Researcher: The target is the head decoration protein from Enterobacteriaceae: MPTPYTQLLSGTQELVSTLACFASAGEIKARTPLMQNGAGLMVEWDGTPGKAVYLTISDINTATKNRAQVYKCGVFNIDEINWPDTADTFEKKVSAFVGSGISVQPLGQ

The starting design is a 68-residue minibinder: SFKKDYVREVRREFPDDQLVQSMANDVQRVIDEIEGAGGSDGDDDDDEELLEDMFDNLQKIVEAKRNS

Structure prediction before any mutation:
Amino acid sequence: MPTPYTQLLSGTQELVSTLACFASAGEIKARTPLMQNGAGLMVEWDGTPGKAVYLTISDINTATKNRAQVYKCGVFNIDEINWPDTADTFEKKVSAFVGSGISVQPLGQ
Amino acid sequence: SFKKDYVREVRREFPDDQLVQSMANDVQRVIDEIEGAGGSDGDDDDDEELLEDMFDNLQKIVEAKRNS
Repeated sequence: MPTPYTQLLSGTQELVSTLACFASAGEIKARTPLMQNGAGLMVEWDGTPGKAVYLTISDINTATKNRAQVYKCGVFNIDEINWPDTADTFEKKVSAFVGSGISVQPLGQ
Repeated sequence: SFKKDYVREVRREFPDDQLVQSMANDVQRVIDEIEGAGGSDGDDDDDEELLEDMFDNLQKIVEAKRNS
């Protein structure tokens, strides 16, 4: 029983990146939560619980670029994330990424 | 090229690090895309700038891991 869980833990707790496609808009800063729009393209997360899927690695100007690296998996310090103003409570922030490969928690957990 | 050699080196150096592997894979994929188009319009500023940003990210992560 103990052995099979090593693969699961490694896959869900490590940082992983991917190359994602963005809707054309404007600048998005590093460590900003992202969600899909109706076409499946990345836009900034709007505060809707459970809709955040990725976190930006670097600043991206989506007016001129349609692809950029993002984090798709990892456990992140909740205080390092560039949250939209609509996510003004701890509960909204923690619920943002539910169902994704990302989770957030306070530093020192 | 230097970027290709670097990607090969860091993949070998950190074989079990999923972040290094995923970032290196993405860097290599964009290099391949640019080279595949490079016989004509392969010098699009967007793709080259993407590659430079991704490569810088990879280098920062690798240097942090080498120094820890």

How does it sit?

Modeller: All structures and binding effects here are computed, not measured. The binder uses its second and third helices. On helix 2, Q18, L19, S22, M23 and D26 follow target residues E14 to T18, where a loop leads into a strand, and E33 forms a salt bridge with target R67. On helix 3, E49 and D53 pair with target K65, L50 and M54 cover target L19, and N57 hydrogen-bonds to target Q69.

Researcher: What do Q18E, M23R, D47A and E49R do together?

Modeller: They are predicted to impair binding severely. Originally, Q18 rests on target E14 and V16, the M23 backbone bonds to target S17, and D47 grazes target R67. The mutant has no reliable pose. Repulsion is plausible, since E18 would face target E14 and R49 target K65, but the effects cannot be separated.

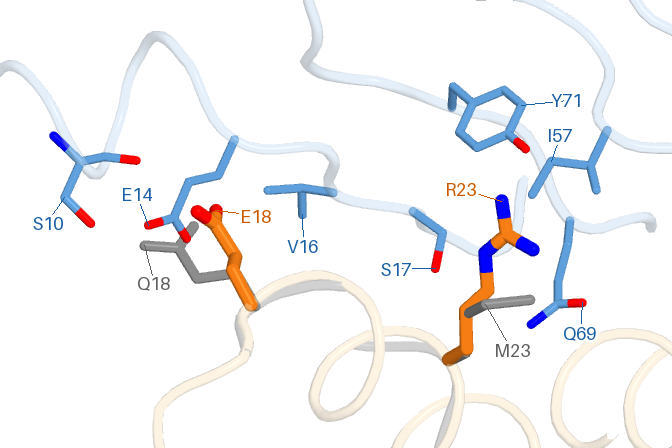
Q18E and M23R near target E14, V16, S17 and I57, with old side chains gray, new ones orange and target residues blue. In every panel, a dashed line is a polar contact in that particular model; the text follows the consensus of the predictions, so the two can differ.

Researcher: And E33G with E49L?

Modeller: This mutant is less likely to bind, by the model, and its placement is uncertain. Neither new residue can keep the salt bridges to target R67 and K65, and glycine may also loosen helix 2. The starting design remains the running best.

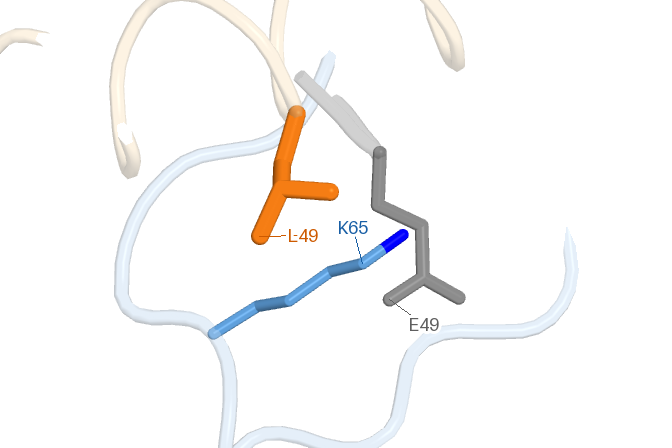
E49L beside target K65.

Researcher: What about Q18L, D26S, E33W and L50V?

Modeller: Expected affinity falls sharply, and no convincing complex emerges. Tryptophan removes the charge that pairs with target R67, while serine and valine shorten side chains lying against target T18 and L19. Leucine also puts a nonpolar group beside target E14. Any of these could contribute.

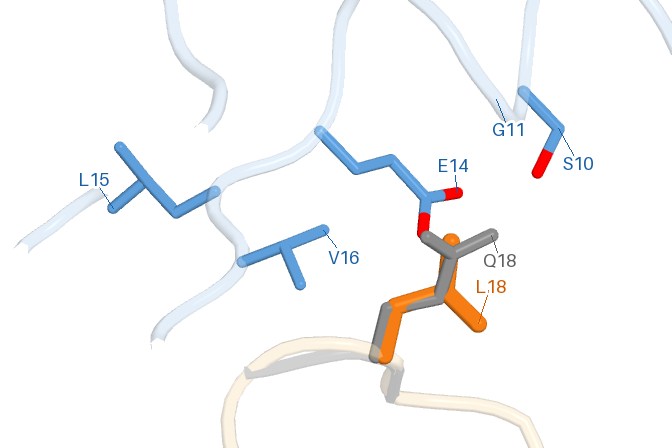
Q18L near target E14, L15 and V16.

Researcher: How does Q18S fare alone?

Modeller: It is expected to enhance affinity and becomes the running best. Where glutamine lies against target E14 and V16, serine keeps the E14 contact and hydrogen-bonds to the backbone of target L15. Binder S22 now also touches target V16, and binder D26 reaches target L19. The smaller side chain may let helix 2 settle closer.

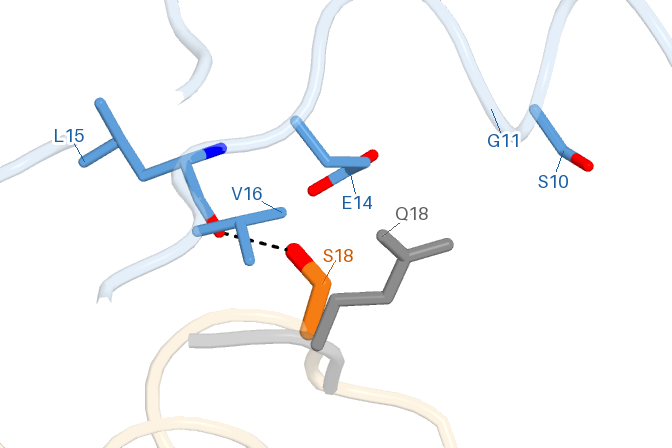
Q18S with target E14, L15 and V16.

Researcher: On that background, what do S22Q and D26E do?

Modeller: Predicted binding is much weaker. In the running best, S22 hydrogen-bonds to the backbone and side chain of target S17, while D26 bonds to target S17 and Q69. The mutant cannot be placed with confidence. Both substitutions stay polar but add length, which may spoil closely spaced hydrogen bonds.

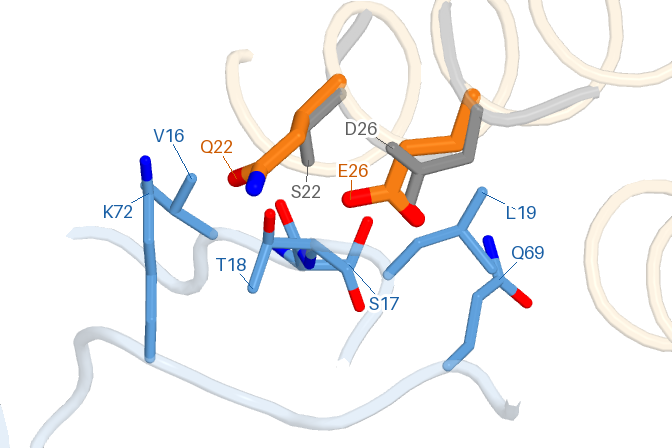
S22Q and D26E near target V16, S17, T18 and Q69.

Researcher: Take S18D, D26N, D53Q and M54E.

Modeller: That set is expected to reduce affinity greatly, leaving no dependable pose. Aspartate replaces the hydroxyl that bonds to target L15 and brings an acid near target E14. N26 alters the bonding groups offered to target S17 and Q69, Q53 gives up the salt bridge to target K65, and E54 puts charge beside target L19. No single cause is isolated.

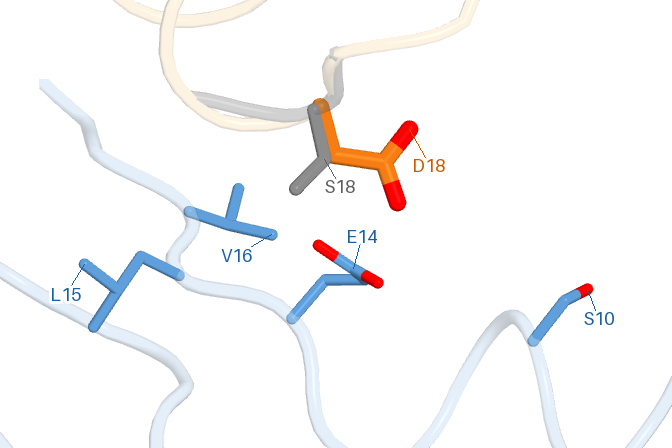
S18D beside target E14, L15 and V16.

Researcher: What happens with only L50E?

Modeller: The model makes binding far less likely. Leucine lies against target L19 and R67. Glutamate could in principle pair with that arginine, yet no clear binding mode appears. The position probably suits nonpolar packing, and another acid may be unwelcome on an already acidic binder face.

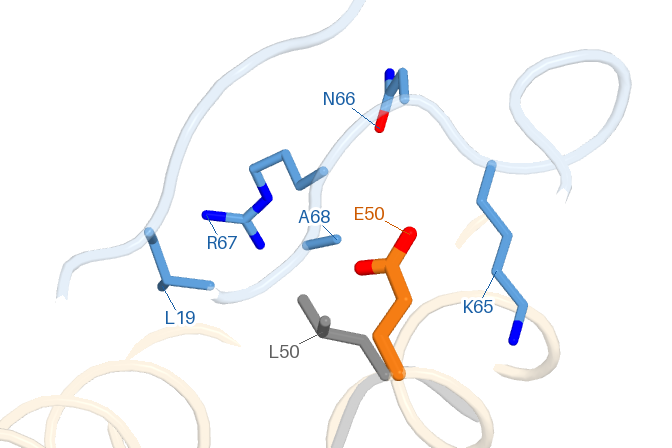
L50E among target L19, K65, N66 and R67.

Researcher: And L19I, S22L, M23Q and R29M?

Modeller: Together they are predicted to impair binding heavily. Beforehand, binder L19 sits on target L15, S22 and the M23 backbone bond to target S17, and R29 only brushes target L19. The new contacts are unresolved. Trading the S22 hydroxyl for a bulky hydrocarbon is one plausible cause among several.

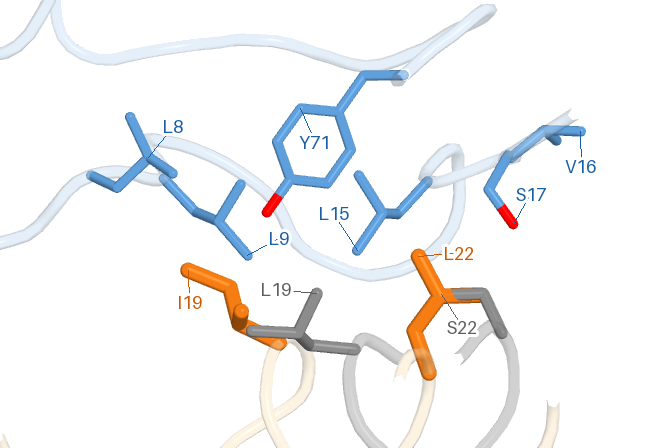
S22L and L19I near target L15, V16, S17 and Y71.

Researcher: What of D26E, D47F, E49Y and L50I?

Modeller: Modelled affinity drops steeply, with no trustworthy pose. In the running best, D47 pairs with target R67, while E49 now hardly reaches target K65. Phenylalanine cannot keep that salt bridge, isoleucine reshapes the packing at position 50, and glutamate may overshoot target S17 and Q69.

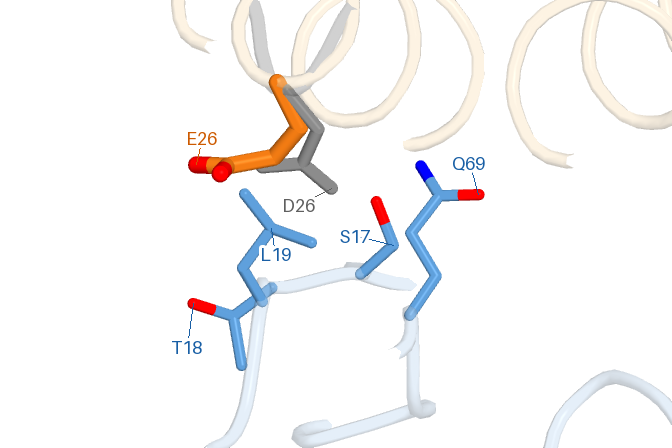
D26E with target S17, T18, L19 and Q69.

Researcher: How about binder L19A by itself?

Modeller: It is expected to reduce affinity drastically. The leucine meets target L15 through both packing and a hydrogen bond between backbones. Alanine could still make that bond, but the mutant finds no settled position. This suggests that the larger side chain helps hold the backbones together.

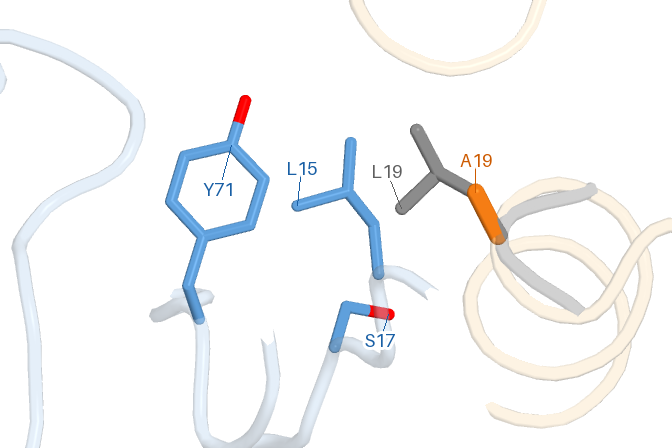
Binder L19A near target L15, S17 and Y71.

Researcher: Consider L19I, D26E, E33K and E49Y.

Modeller: This mutant is much less likely to bind, by the model, and its contacts cannot be assigned. Lysine could turn the attraction to target R67 into repulsion. Isoleucine and glutamate may also disturb the fit at target L15 and S17, whereas E49 has little contact to lose.

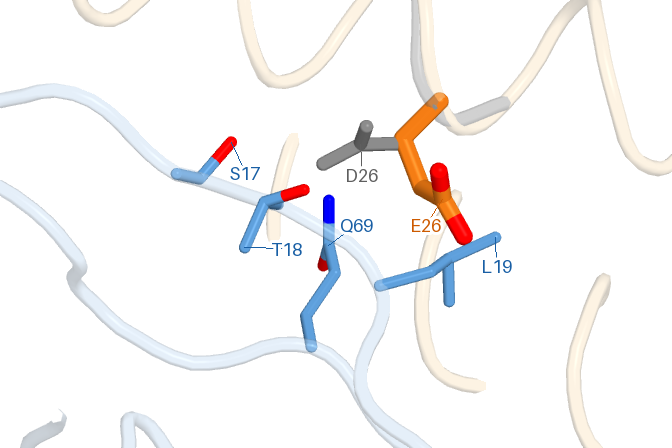
D26E beside target S17, T18, L19 and Q69.

Researcher: What does S22D with D26E give?

Modeller: A large predicted loss of binding, without a credible pose. Short side chains bonded to target S17 give way to larger acids one helical turn apart, which may crowd the strand or repel each other. D26E never appears alone, so its share is uncertain.

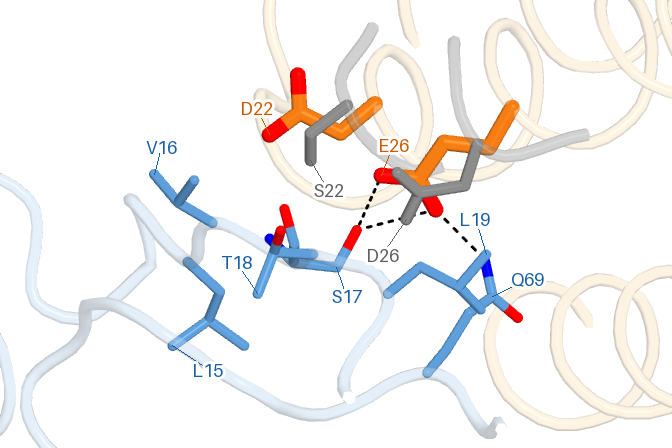
S22D and D26E along target V16, S17, T18 and L19.

Researcher: And D46Q with M54V?

Modeller: The pair is predicted to improve binding greatly and joins Q18S in the running best. D46 has no lasting target contact, whereas Q46 hydrogen-bonds to target N66. Valine keeps methionine's contact with target Q69 but leaves target L19, as does binder L50. Meanwhile, binder M23 gains packing against target I57 and Q69. The smaller valine may let the helices reseat, though either substitution could drive the gain.

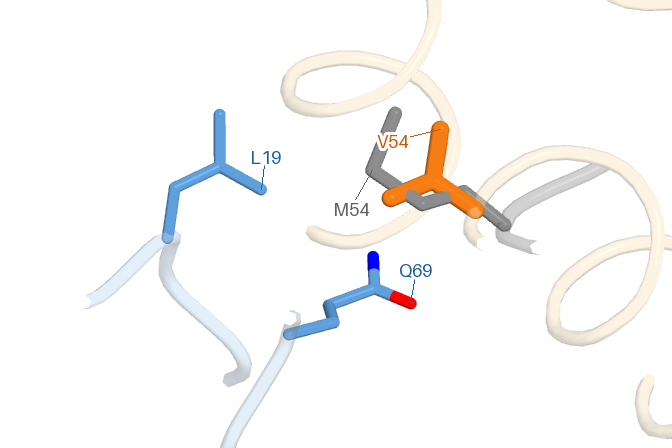
M54V near target L19 and Q69.

Researcher: From there, what about D26L, E33S, Q46L and L50Q?

Modeller: They should sharply reduce affinity, according to the model, which offers no firm placement. The leucines cannot make the side-chain hydrogen bonds of D26 to target S17 and Q69, or of Q46 to target N66. Target R67 also loses its charged partner at binder position 33 and its nonpolar neighbour at 50. None is carried forward.

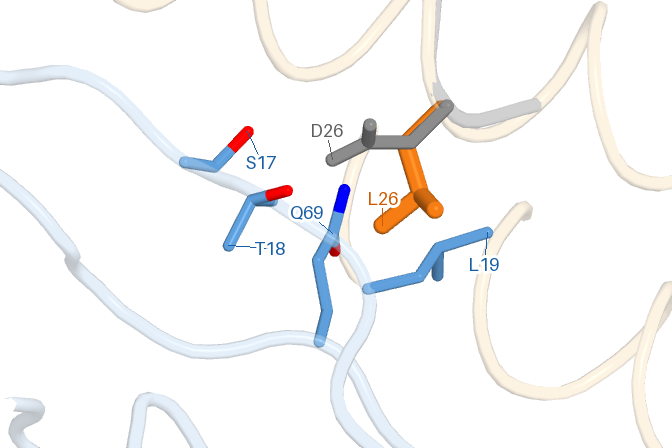
D26L beside target S17, T18, L19 and Q69.

Researcher: How do K3R, V27T, R29Q and E48R fare?

Modeller: This mutant is more likely to bind, by the model, and all four enter the running best. Q29 rests against target L19, which arginine only skims. Binder D26 and Q46 gain hydrogen bonds to the backbones of target T18 and T64, respectively. Positions 3, 27 and 48 make no persistent target contact before or after, but indirect effects are possible, so R29Q cannot take sole credit.

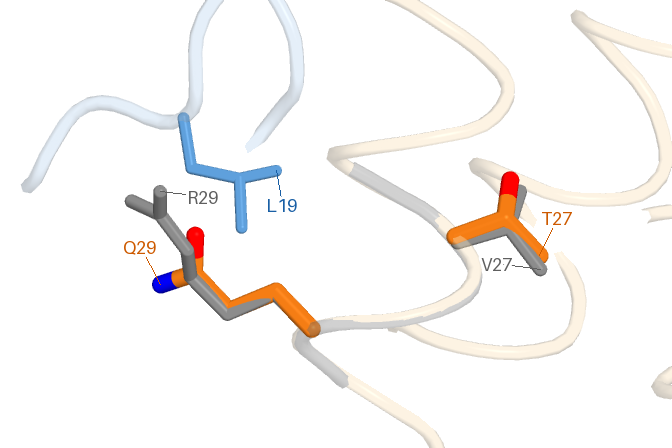
R29Q and V27T, shown with target L19.

Researcher: What does G42K do?

Modeller: Predicted binding is essentially unchanged, so the running best keeps glycine. The position lies in a binder loop, where neither residue consistently touches the target.

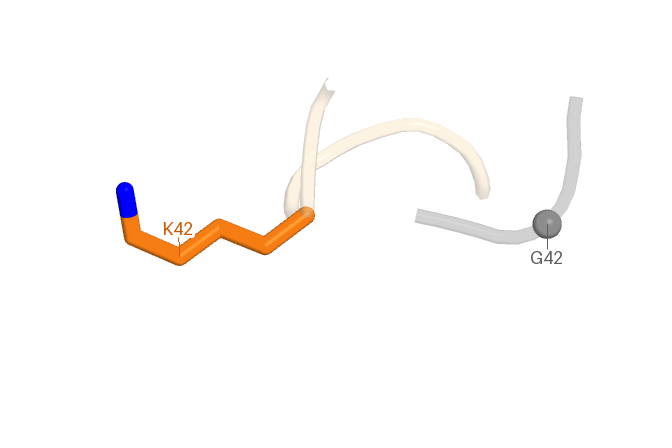
G42K, with no target residue close enough to draw.

Researcher: And S18H with D47E?

Modeller: These are predicted to impair binding strongly. Histidine only grazes target E14 and L15, losing serine's packing and its bond to the target backbone. E47 keeps the negative charge but loses the salt bridge to target R67. Side-chain size may matter at both sites, though their shares are unknown.

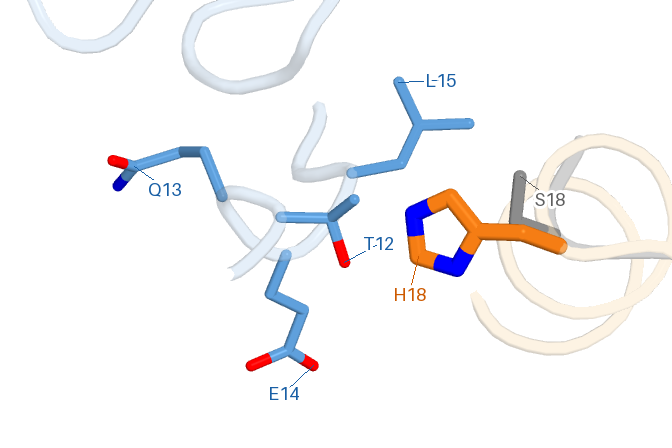
S18H near target Q13, E14 and L15.

Researcher: Which design is best overall?

Modeller: The one carrying K3R, Q18S, V27T, R29Q, D46Q, E48R and M54V. It has a confidently modelled interface and is expected to bind far better than the starting design.

Its sequence is: SFRKDYVREVRREFPDDSLVQSMANDTQQVIDEIEGAGGSDGDDDQDRELLEDVFDNLQKIVEAKRNS

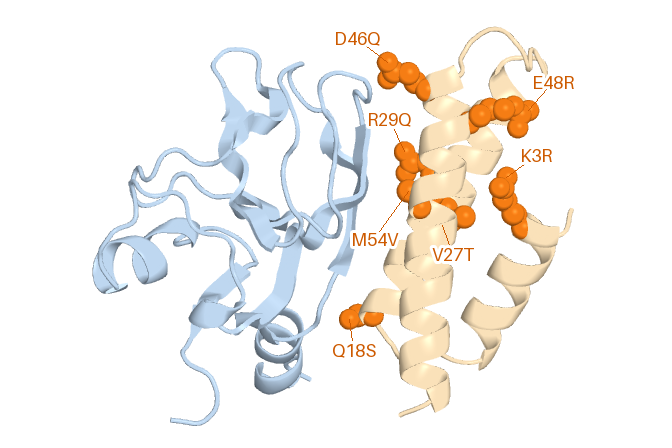
The final complex, with the target pale blue, the binder pale orange and side chains that differ from the start as orange spheres.

Researcher: What does this target want from a binder?

Modeller: The predictions favor short polar side chains along target E14 to T18: serine at binder positions 18 and 22, and aspartate at 26. Between them, they favor nonpolar packing, with binder L19 on target L15 and Y71, and M23 on target I57 and Q69. Further along, binder Q29 covers target L19.

On helix 3, the favored design has Q46 bonding to target T64 and N66, L50 against target R67, and compact V54 and polar N57 at target Q69. Acids meet the target's basic residues, with binder E33 and D47 at R67, and D53 at K65.

The predictions disfavor shrinking binder L19 to alanine or making L50 acidic. Those lessons, and the benefit of S18, rest on single substitutions. More tentatively, since the evidence comes from combinations, they argue against enlarging the side chains at 18, 22 and 26 or removing the acids that form salt bridges.